Side chains at the interface of a minibinder and Imm1

The binder covers a face of Imm1, an immunity protein from Pseudomonadota, where beta strands present aromatic and aliphatic side chains among polar ones and the neighboring loops carry acidic residues. The binder itself is a helical protein of 66 residues.

Target sequence: MYADDFDGENDVANLDELIEFLDRRPAFNANNFTLTFEEDGFPQLNIFLKNEIAVVYYMDAGENFVSRGKSQEDAVETFYENKLGGEVKLAKSCVVGKDEAIEAAKQFFSTKKRPDVLSWDEL

Starting binder sequence: REKTRREVAALLRFIISNQNAKFYSEEERARTLAESIEEAKDNPLILRLIEEAYEKLTAKYEAAQQ

Every structure and binding effect here comes from computation, with nothing measured. Each trial edits the parent sequence, meaning the best design so far, and is compared with it.

Binder Asn20 hydrogen-bonds to the backbone of target Ala91, while binder Tyr24 lies against target Lys89 and bonds to its backbone. What do N20Q and Y24P do?

Prediction: They destabilize the complex. Gln20 bonds to the Lys89 backbone instead, and Pro24 makes no lasting contact. Losing the tyrosine may matter, but the edits cannot be judged separately.

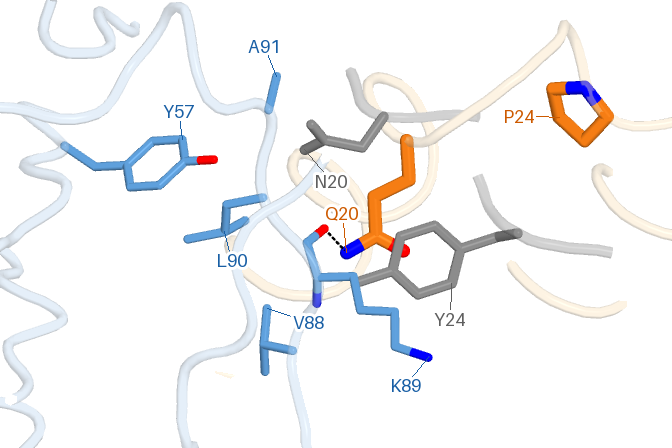
N20Q and Y24P, with old side chains in gray, new ones in orange, and target residues including Lys89 and Ala91 in blue. In every panel, a dashed line is a polar contact in that particular model; the text goes by what most predictions agree on, which may be fewer bonds.

What if the same positions, beside target Ala91 and Lys89, receive N20Y and Y24F?

Prediction: The complex is strongly destabilized, and the binder cannot be placed reliably. Tyr20 may be too bulky, and Phe24 lacks a hydroxyl for hydrogen bonding.

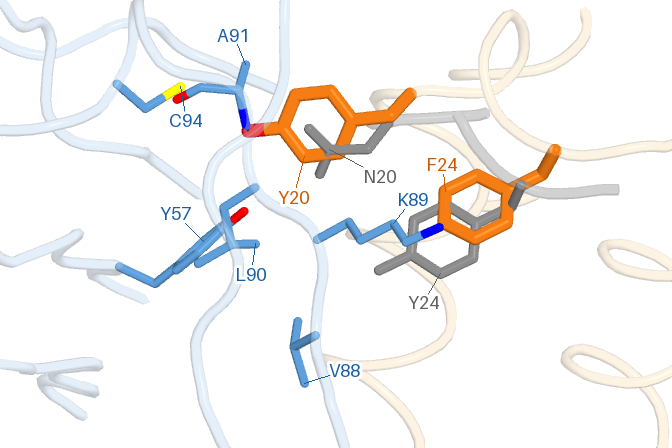
N20Y and Y24F near target Lys89, Leu90 and Ala91.

Leu11, in the binder's first helix, rests against target Phe42. How does L11R fare?

Prediction: It greatly destabilizes the complex, leaving the binding geometry uncertain. A charged side chain probably suits this nonpolar patch poorly.

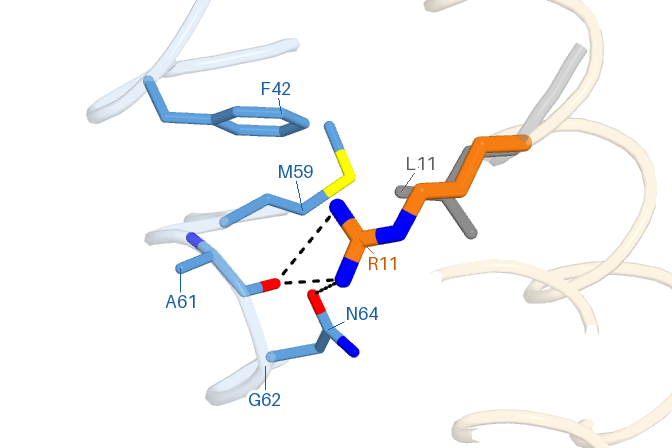
L11R near target Phe42 and Met59.

One turn along, binder Ile15 touches target Asn64. What follows from I15Y?

Prediction: Destabilization is large, and no dependable arrangement emerges. The aromatic ring may need more room than the site offers.

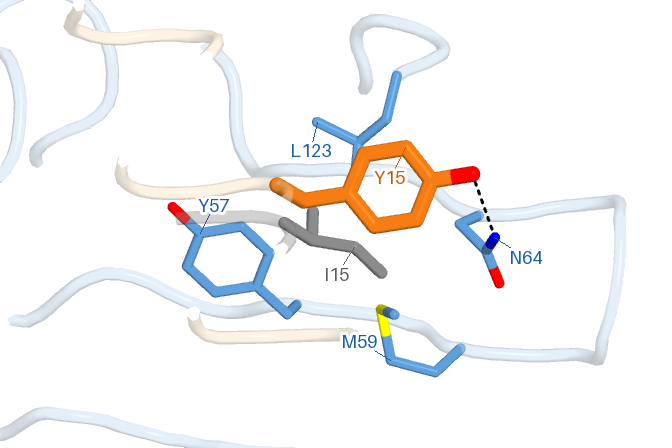
I15Y with target Tyr57, Met59 and Asn64.

Binder Ile16 nestles among target Phe48, Tyr57, Val88 and Leu90. Binder Gln19 hydrogen-bonds to that tyrosine and also touches target Val66 and Leu123. What happens with I16D and Q19V?

Prediction: Together they destabilize the complex, and the binder's position is unclear. Burying aspartate among hydrophobic residues is probably costly, and valine cannot supply glutamine's hydrogen bond.

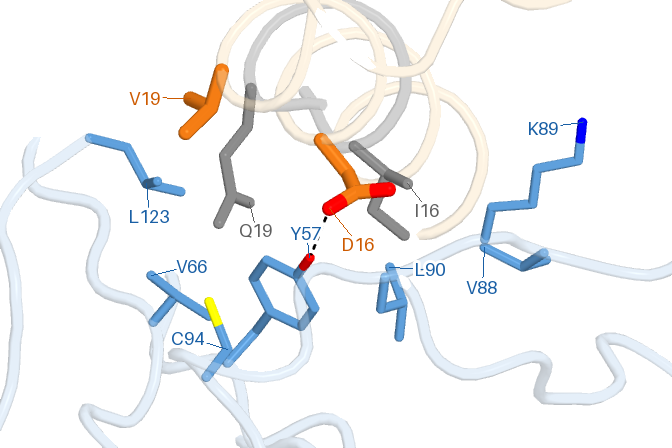
I16D and Q19V near target Tyr57, Val88 and Leu90.

Asn43 lies in a binder loop, without persistent target contact. Does N43S matter?

Prediction: It stabilizes the complex and enters the parent sequence. Ser43 also stays off the target, so contacts do not explain the gain.

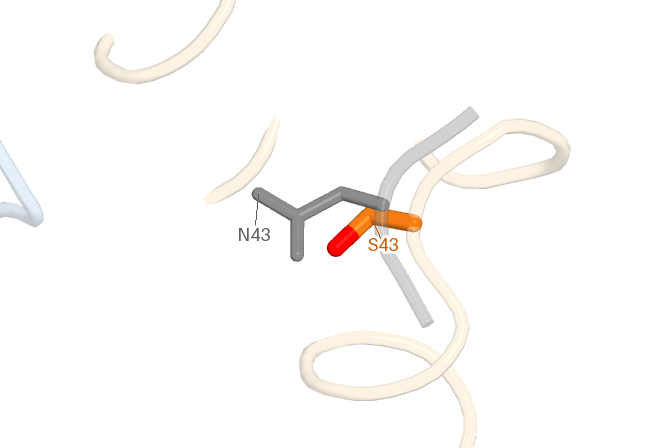
N43S, with no target residue near enough to show.

Arg1, at the binder's tip, touches target Tyr2, and binder Gln19 bonds to target Tyr57. What comes of R1T and Q19I?

Prediction: This pair strongly destabilizes the complex. Thr1 makes a backbone-to-backbone hydrogen bond with target Glu39, while Ile19 reaches only target Leu123. Binder Arg5, Leu11 and Leu12 lose their respective contacts with target Asp4, Phe42 and Phe48, suggesting that the helix sits less well.

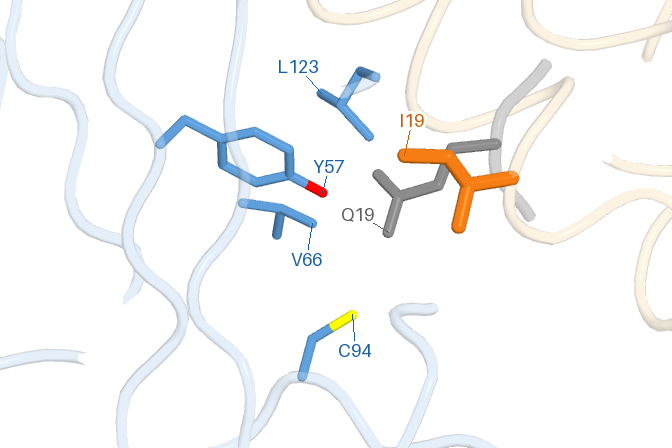
Q19I with target Tyr57, Val66 and Leu123.

Binder Leu12 fits against target Asn46, Phe48, Tyr57 and Met59. What if L12Q is combined with Q19V, which replaces another Tyr57 partner?

Prediction: The complex is destabilized. Gln12 gains a hydrogen bond to Asn46 and keeps Phe48 and Met59, while Val19 touches only target Leu123. Neither reaches Tyr57, a loss that may outweigh the new bond.

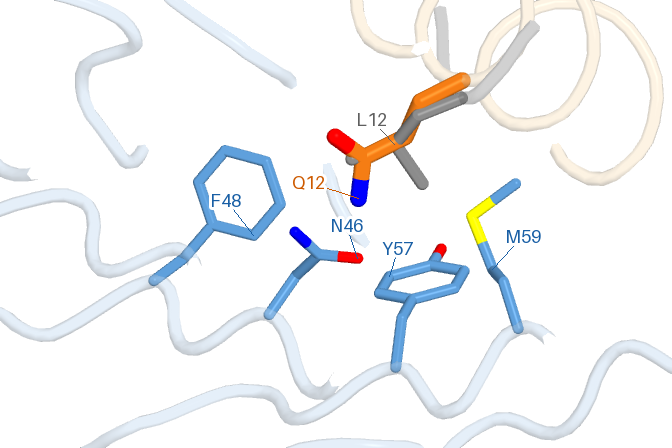
L12Q among target Asn46, Phe48, Tyr57 and Met59.

In the binder's third helix, Glu52 grazes target Gly62 and Lys56 hydrogen-bonds to that glycine's backbone. How do E52D and K56F fare?

Prediction: They destabilize the complex. Asp52 has no regular target partner, and Phe56 leans on target Leu123. That nonpolar contact may not repay the lost hydrogen bond.

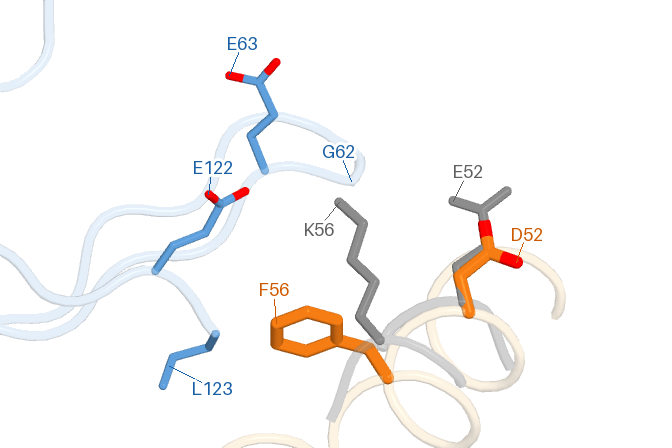
E52D and K56F near target Gly62 and Leu123.

Tyr24, in a binder loop, lies along target Lys89 and bonds to its backbone. What does Y24W do alone?

Prediction: It destabilizes the complex, although Trp24 keeps both interactions. Binder Ile15 and Asn20 pick up target Met59 and Leu90 respectively, but binder Leu12 loses target Phe48, and binder Ile16 loses target Val88 and Leu90. The larger ring may nudge the helix out of its hydrophobic seat.

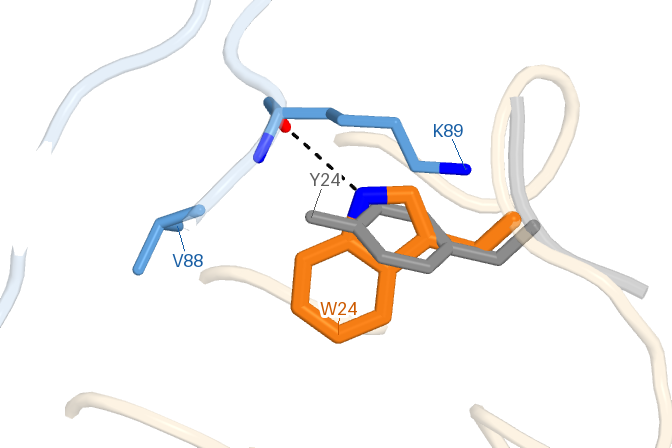
Y24W beside target Val88 and Lys89.

What about L11E, which places an acid where the binder's leucine meets target Phe42?

Prediction: The edit destabilizes the complex. Glu11 touches target Met59 instead, and binder Gln19 loses target Val66. Since either charge fares worse than leucine, this position seems to prefer a nonpolar side chain.

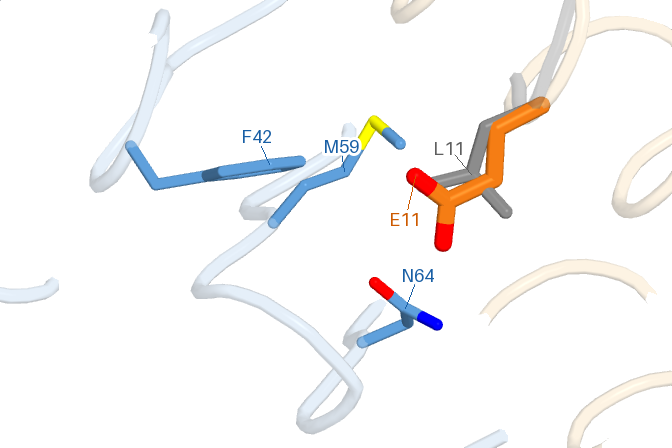
L11E with target Phe42, Met59 and Asn64.

Binder Lys22, late in the first helix, forms a salt bridge with target Asp74. What is the effect of K22Y?

Prediction: The complex is greatly destabilized. Tyr22 only brushes Asp74, and binder Phe23 loses its backbone hydrogen bond to target Lys89. The charge pair probably anchors this end of the helix.

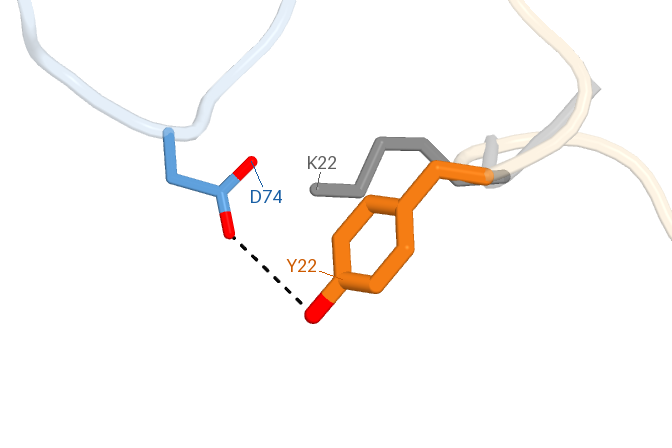
K22Y beside target Asp74.

Binder Asn18 sits in the first helix without lasting target contact. What does N18F bring?

Prediction: It stabilizes the complex and joins N43S in the parent sequence. Phe18 does not engage the target either. Contacts offer no explanation, though phenylalanine generally suits a helix better than asparagine does.

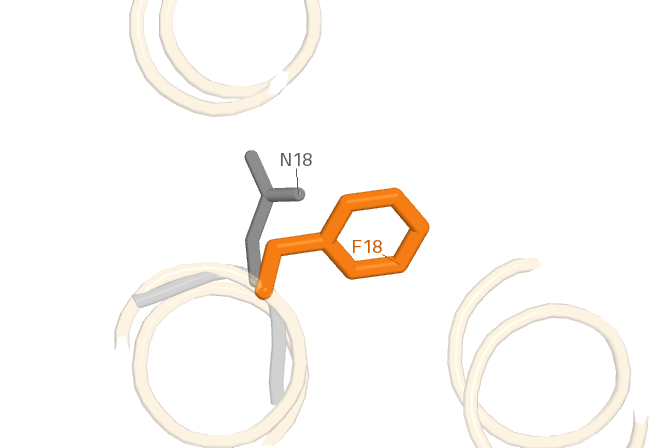
N18F, with no target residue close enough to draw.

Tyr54 and Tyr61, in the binder's third helix, have no consistent target partners. How does a trial of Y54K and Y61L turn out?

Prediction: The complex is stabilized, and both edits carry forward. Neither new residue holds the target. Binder Leu11 moves from target Phe42 to Met59, while binder Ile15 and Phe23 lose target Asn64 and Asp74 respectively. These shifts do not clearly explain the gain, and neither edit can be credited alone.

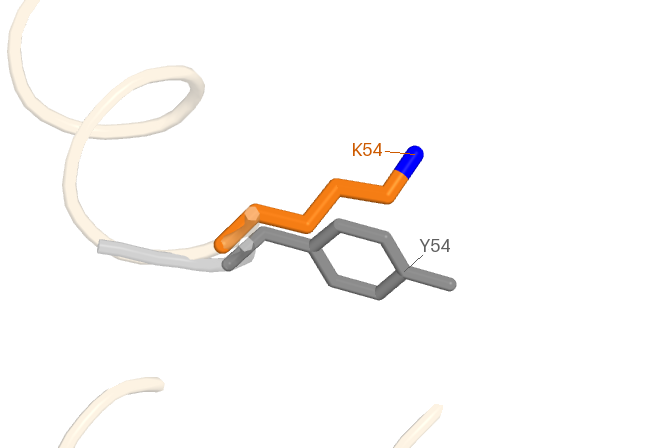
Y54K, with no target residue within drawing range.

In the first helix, binder Arg5 forms salt bridges with target Asp4 and Glu9, and binder Val8 touches target Phe42 and Met59. What do R5K and V8N do?

Prediction: They destabilize the complex. Lys5 keeps the salt bridges, while Asn8 retains Phe42, loses Met59 and bonds to the backbone of target Asp40. Reduced hydrophobic cover may be responsible, though the lysine could contribute.

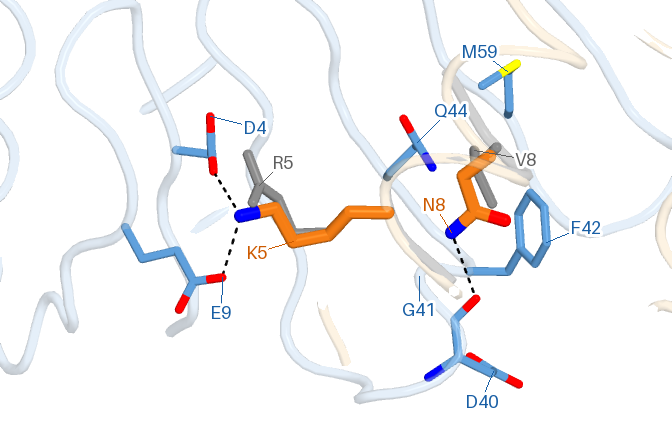
R5K and V8N near target Asp4, Glu9, Asp40 and Phe42.

Binder Arg13 lies against target Glu81 in a salt bridge, and binder Tyr24 engages target Lys89. What results from R13K and Y24E?

Prediction: The pair strongly destabilizes the complex. Lys13 keeps the salt bridge without the close fit, Glu24 lets go of the target, and binder Asn20 switches its hydrogen bond from target Ala91 to Lys89. Losing the tyrosine's contacts is a plausible cause, although this trial does not isolate it.

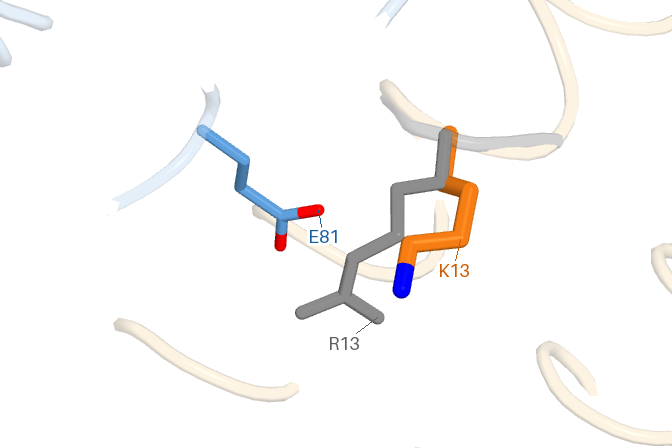
R13K beside target Glu81.

The best design overall carries N18F, N43S, Y54K and Y61L, and is predicted to form a far more stable complex than the starting binder.

Final binder sequence: REKTRREVAALLRFIISFQNAKFYSEEERARTLAESIEEAKDSPLILRLIEEAKEKLTAKLEAAQQ

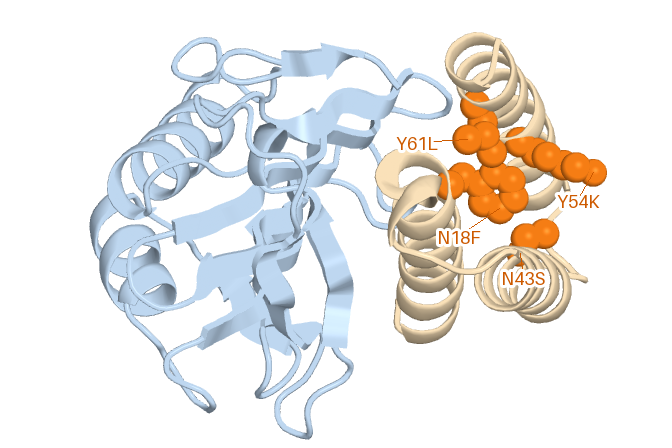
The final complex, with the target in pale blue, the binder in pale orange, and side chains that differ from the start as orange spheres.

What does Imm1 want from a binder? The predictions favor a first helix whose nonpolar Val8, Leu11, Leu12 and Ile16 cover target Phe42, Phe48, Tyr57, Met59, Val88 and Leu90. Around this strip, they favor positive charges: binder Arg5 facing target Asp4 and Glu9, Arg13 facing target Glu81, and Lys22 facing target Asp74. They also favor hydrogen bonds from binder Gln19 to target Tyr57, and from binder Asn20, Tyr24 and Lys56 to the target backbone, although several of these positions were edited only in pairs.

On the binder, the predictions argue against charge at position 11, tyrosine at 15 or 22, and replacing Tyr24. Less directly, they disfavor polar residues in the nonpolar strip and beta-branched ones at 19. All the predicted gains come from keeping the contacting side chains and editing positions that do not themselves hold the target.